# Designing a minibinder for bacterial ribosomal protein uL18

The target was the bacterial large ribosomal subunit protein uL18.

Target sequence: MAKEKNASRMRTVRHLRLRKKVLGSTERPRLSVFRSSKNIYAQVIDDAKGTTLVSSSSKIAGEGTTKILVAESVGADIAKKCKEKGITTIVFDRGGYKYHGRVKALAEAARTNGLVF

Starting binder sequence: SKKDEKEDEIIEKFIELYQLLIKLFKRLRESGEYSDEEVNEIRRRVLRILWKEFEKEMEEVKNQ

Every structure and every effect reported here came from a computer prediction rather than a measurement.

## R to K at position 43, E to D at position 55

The predicted effect of these two mutations in the binder's second helix was negative. R43 had rested against target L23, close to the like charges of R19 and R30, while E55 had made a hydrogen bond to target S8 and a salt bridge to R11. Neither replacement held a steady contact, and the binder shifted, drawing its W51 away from target G96 and Y97. Both charges were preserved, so reach or shape may have mattered. The starting design stayed in place.

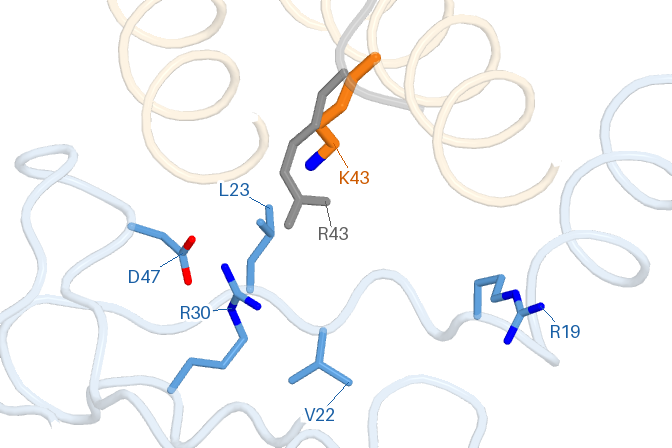
R to K at position 43 near target R19, L23, R30 and D47, with the old side chain gray, the new one orange and target residues blue. In every panel, a dashed line is a polar contact in that particular model; a bond that most other predictions lack is treated as absent in the text.

## D to P at position 36

This variant came out ahead in the prediction and became the best design so far. Neither side chain had a steady hold on the target, so contacts did not explain the gain. Position 36 lay at the beginning of the binder's second helix, where proline often fits well, and it may have helped set the helix in position.

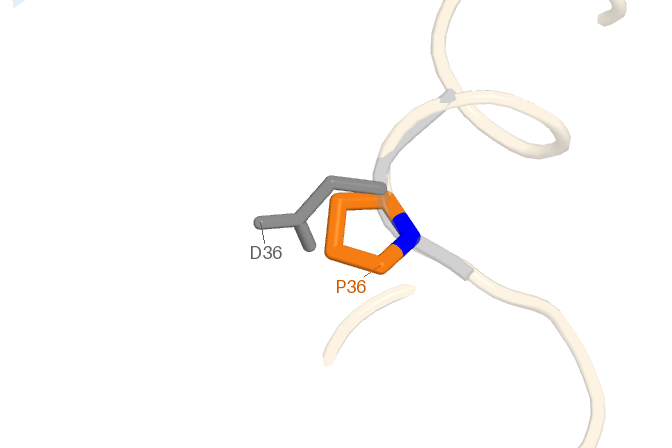
D to P at position 36, with the old binder laid onto the new pose and no target residue near enough to draw.

## E to R at position 7, E to K at position 38

Reversing these two charges had a strongly negative predicted effect, and the binder could no longer be placed reliably. In the first helix, E7 had hydrogen-bonded to both the side chain and backbone of target S37, whereas E38 in the second helix had no steady partner. Arginine is a poor substitute for a hydrogen-bond acceptor, and extra positive charge may also have been unwelcome on this basic protein.

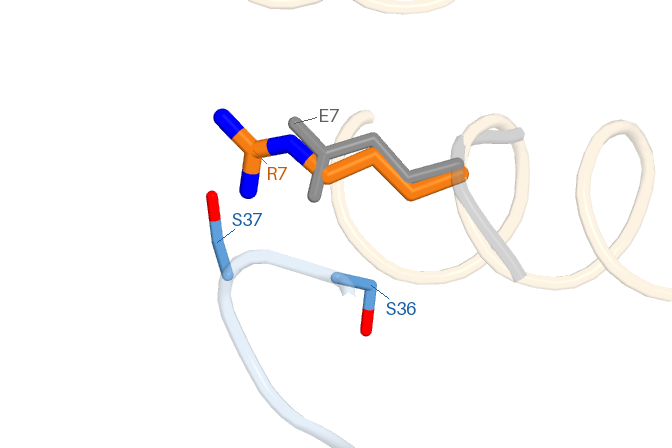
E to R at position 7 beside target S36 and S37, with the variant laid onto the earlier pose.

## E to F at position 55, K to R at position 62

The prediction put this pair ahead, and both mutations joined P36 in the best design so far. In the preceding model, binder E55 had only grazed target G96. Phenylalanine lay against both G96 and Y97, where a flat ring could suit the exposed glycine backbone and its aromatic neighbor. Farther along the second helix, R62 just reached target S37, while K62 had made no lasting contact. The ring seemed the likelier source of the gain, though it was never tested alone.

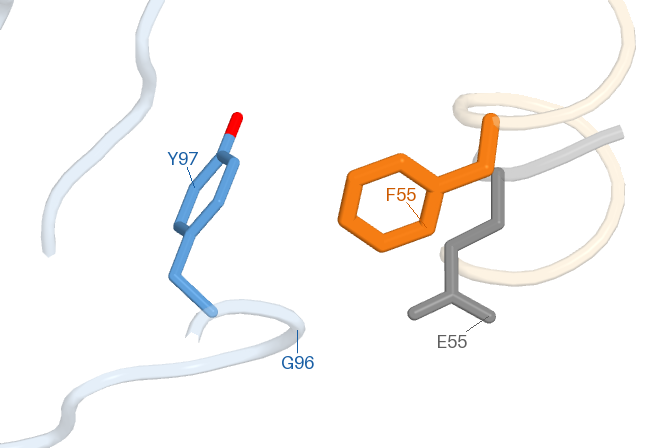
E to F at position 55 with target G96 and Y97.

## D to V at position 8, K to Q at position 26, R to N at position 43, F to S at position 55

Together these came out far behind in the prediction, with no dependable binding arrangement. In the binder's first helix, D8 had hydrogen-bonded to target S36, N39 and Y41, and K26 had leaned on K49 and G50. In the second, R43 had by now formed a salt bridge with target D47, and F55 had covered G96 and Y97. Valine could not make those hydrogen bonds, asparagine had no charge and serine had no ring, so several losses may have added up.

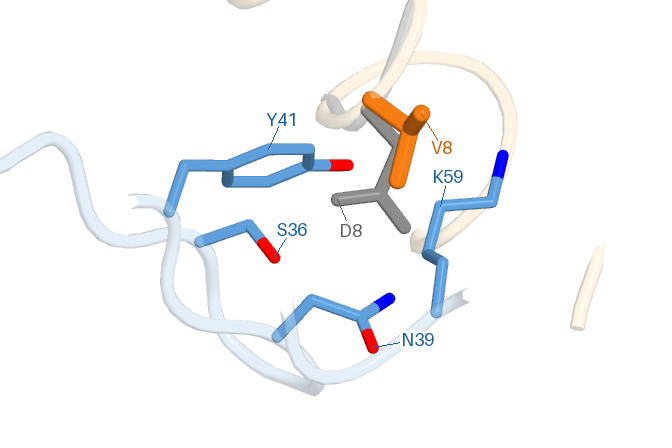
D to V at position 8 among target S36, N39, Y41 and K59, with the variant laid onto the earlier pose.

## D to H at position 8, M to S at position 58

The predicted effect was severely negative, and the model settled on no convincing complex. Histidine is polar, but it is bulkier than binder D8 and lacks the carboxylate that had gathered target S36, N39 and Y41. Serine also took away the second-helix methionine that had touched target S36. Both mutations therefore bore on the same target loop, and their effects could not be separated.

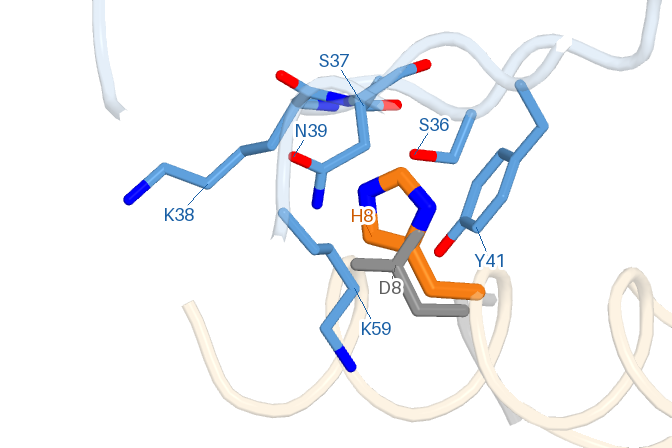
D to H at position 8 near target S36, N39 and Y41, with the variant laid onto the earlier pose.

## I to L at position 22

With this single mutation in the first helix, the binder came out behind in the prediction. Leucine met target I45 and G50 just as isoleucine had. Elsewhere, binder R44 gained target K20, but Y18 lost its hydrogen bond to target S32, K26 left G50, and W51 left G96. Moving the branch point of the side chain apparently changed how the helices sat, so I22 was retained.

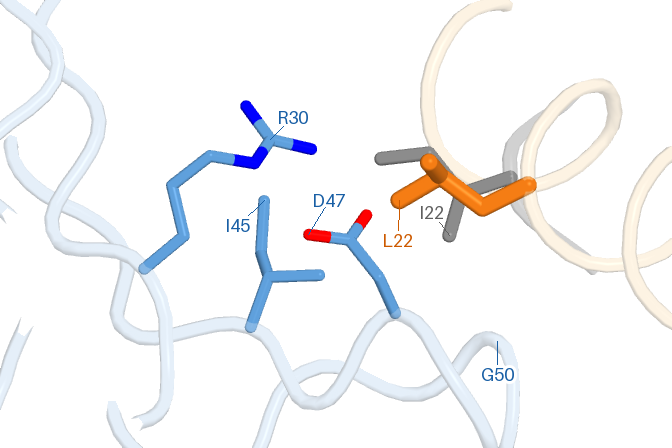
I to L at position 22 with target R30, I45, D47 and G50.

## I to S at position 15, Y to A at position 18

Shortening these two first-helix side chains put the variant far behind in the prediction. Binder I15 had nestled among target F34, Y41 and Q43, but serine only brushed F34 and Q43. Y18 had hydrogen-bonded to target R30 and S32 and covered F34 and I45, all of which alanine gave up. Binder D8 also lost its bonds to target S36 and N39, though it gained a salt bridge to K59. The small residues probably left the hydrophobic face of the target's sheet poorly covered.

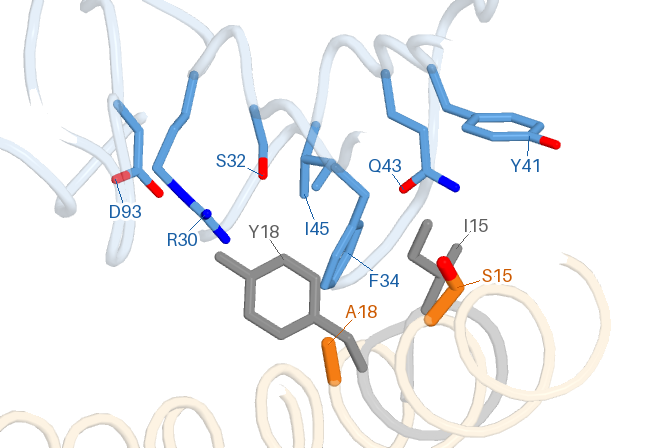
I to S at position 15 and Y to A at position 18 over target R30, S32, F34, Y41, Q43 and I45.

## I to G at position 11, I to V at position 15, K to A at position 23, R to E at position 43

The predicted effect was heavily negative, leaving the binder's placement uncertain. In the first helix, I11 and I15 had together covered target F34, R35, S36, Y41 and Q43, while K23 had scarcely reached G50. Glycine removed a whole side chain and tends to loosen helices, and valine trimmed the other isoleucine. In the second helix, E43 put an acid where arginine had paired with target D47. Any of these could have contributed.

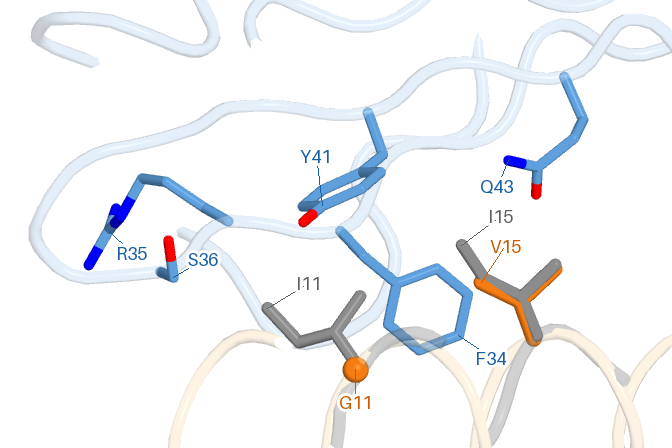
I to G at position 11 and I to V at position 15 near target F34, S36, Y41 and Q43, with the variant laid onto the earlier pose.

## I to Y at position 15

This mutation alone left the binder far behind in the prediction, and no trustworthy complex emerged. The space that binder I15 had occupied between target F34, Y41 and Q43 presumably could not take a rigid aromatic ring. The site appeared to call for a particular shape, which more bulk did not supply.

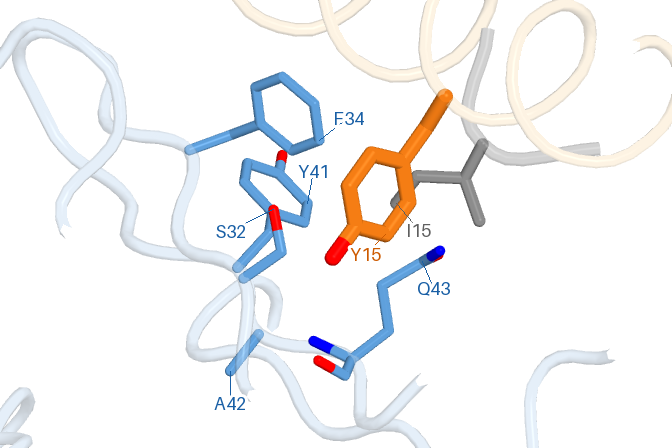
I to Y at position 15 among target S32, F34, Y41 and Q43.

## E to I at position 7, R to E at position 44

For this pair the predicted effect was sharply negative. Binder I7 still touched target S36 but could not make glutamate's hydrogen bonds to S37, and a new bond from binder D4 to S37 evidently did not compensate. In the second helix, position 44 exchanged a contact with target L18 for one with K21. Having now lost E7 in two poor variants, the binder seemed to depend on it, although each had a second mutation.

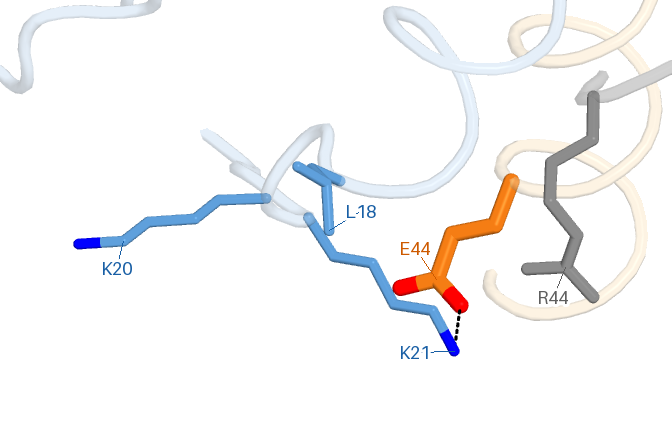
R to E at position 44 near target L18, K20 and K21.

## K to D at position 26, L to W at position 47

The variant came out a long way behind in the prediction. Late in the first helix, D26 kept lysine's contacts with target K49 and G50, and neither residue at binder position 47 engaged the target steadily. Binder R43 lost a hydrogen bond to the backbone of target V22, but others formed elsewhere, so the contacts explained little. Tryptophan may have crowded the binder's own helices.

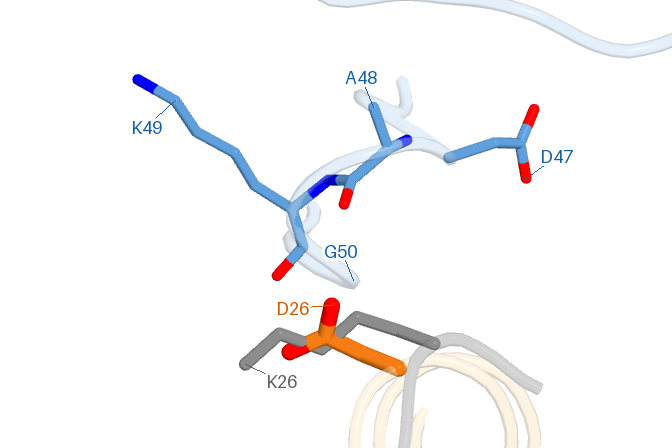
K to D at position 26 beside target D47, A48, K49 and G50.

## Y to Q at position 18, K to A at position 26, W to Y at position 51, F to M at position 54

The predicted effect was positive, and all four mutations were carried into the best design so far. In the first helix, Q18 kept tyrosine's hydrogen bond to target S32 and its contact with F34, while giving up R30 and I45. A26 still touched target K49, though no longer G50.

In the second helix, Y51 covered target F34, G95, G96 and Y97 as tryptophan had, and added hydrogen bonds to S32 and the backbone of V33. M54 took over phenylalanine's contact with F34. Somewhat smaller side chains may have let the helices settle more closely around F34, but no single mutation could be credited.

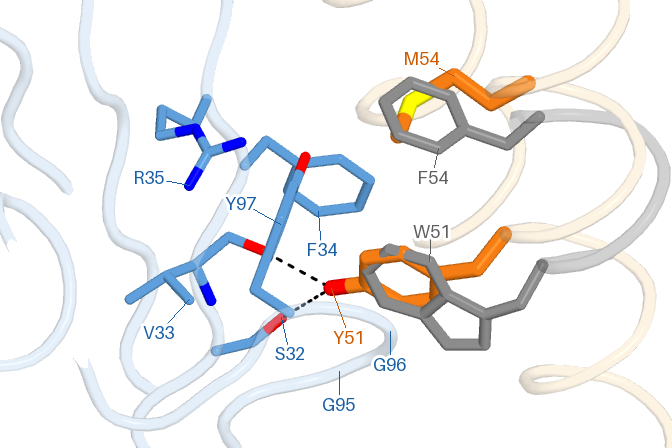
W to Y at position 51 and F to M at position 54 with target S32, V33, F34 and G95 through Y97.

## D to T at position 4, E to L at position 7, I to M at position 11, A to L at position 26

These first-helix mutations came out far behind in the prediction. Binder T4 and M11 kept their predecessors' partners, and L26 added target G50 to its contact with K49. L7, however, lost the hydrogen bonds to target S37. Nearby, binder D8 let go of target Y41 and K59, and I15 left Q43. Losing E7 was again a plausible cause, possibly compounded by methionine's different shape and the removal of a second acid.

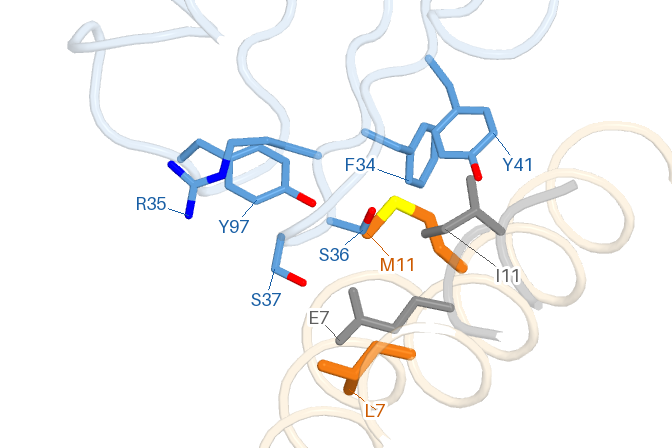
E to L at position 7 and I to M at position 11 near target F34, S36, S37 and Y41.

## E to A at position 9, Y to L at position 34

The predicted effect was essentially neutral, and the mutations were not kept. Neither position, one in the binder's first helix and one in its connecting loop, held the target before or after. Binder Y51 lost its hydrogen bond to target S32, which suggested that this bond was dispensable.

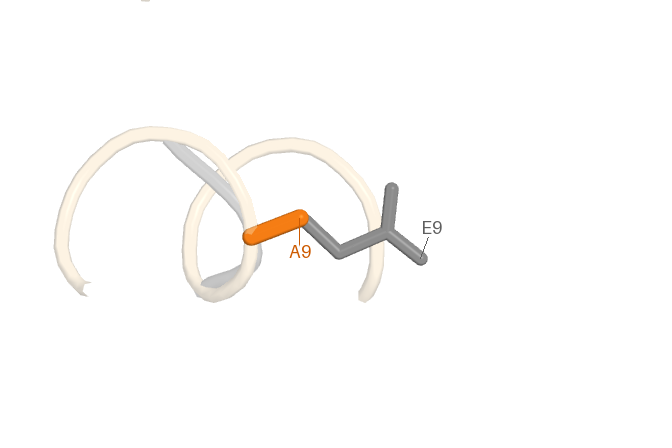
E to A at position 9, with no target residue near enough to draw.

## D to N at position 4, Q to L at position 18, R to A at position 44, Y to Q at position 51

This variant came out about level in the prediction and was not adopted. Binder N4 stayed against target K38, and L18 kept F34 without glutamine's bond to S32. A44 touched target L18 and K21, where arginine had lately had no steady partner. Q51 traded all of tyrosine's contacts for a hydrogen bond to the backbone of target G95. An aromatic ring at position 51 thus seemed optional, although gains elsewhere could have masked its loss.

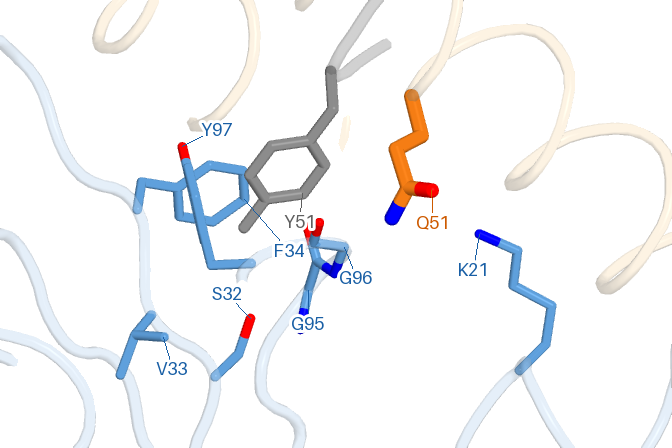
Y to Q at position 51 near target S32, F34, G95 and Y97.

## I to M at position 15, A to P at position 26, N to L at position 40, Y to P at position 51

The predicted effect here was strongly negative. Binder M15 and P26 kept the existing partners, L40 loosened asparagine's contact with target L23, and P51 gave up tyrosine's interactions apart from a faint touch on target G95. Binder E12 also lost target Y41. Since glutamine had been tolerated at position 51, the missing ring was probably not the whole reason. A proline inside each helix, unable to donate a backbone hydrogen bond, could have distorted both.

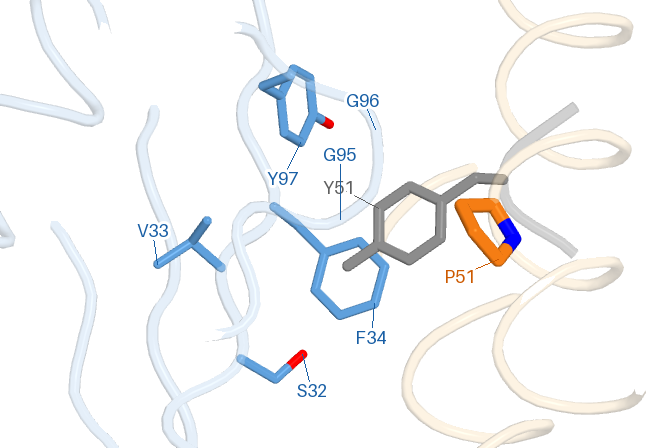
Y to P at position 51 near target S32, F34, G95 and Y97.

## The final design and what the predictions favor

The best design overall combined P36, F55 and R62 with Q18, A26, Y51 and M54. It came out far ahead of the starting binder in the prediction, with a confidently modelled interface.

Final binder sequence: SKKDEKEDEIIEKFIELQQLLIKLFARLRESGEYSPEEVNEIRRRVLRILYKEMFKEMEEVRNQ

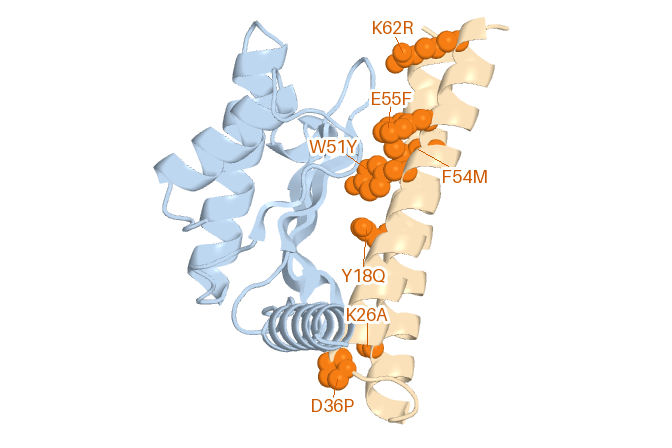
The final complex, with the target pale blue, the binder pale orange and the side chains that differ from the start as orange spheres.

The predictions favored a first helix with acidic hydrogen-bond acceptors at one end: binder E7 for target S37, and D8 for S36, N39 and Y41. Binder E12, never mutated, paired with target K59. Along the same helix they favored isoleucines at positions 11 and 15 over target F34 and Y41, and at position 22 against I45. The evidence was most direct at 15 and 22, where single mutations did harm.

Around target F34 there was more latitude. Binder position 18 accepted glutamine or leucine, 51 tyrosine or glutamine, and 54 methionine, each alongside other mutations. The better designs also had phenylalanine at 55 over target G96 and Y97, arginine at 43 near target D47, and proline at the start of the second helix.

The predictions argued against removing the acids at binder positions 7 and 8, shrinking or enlarging the central isoleucines, and placing proline within a helix. Even conservative mutations could be costly, and a side chain that kept its partners did not always keep the predicted quality of the interface.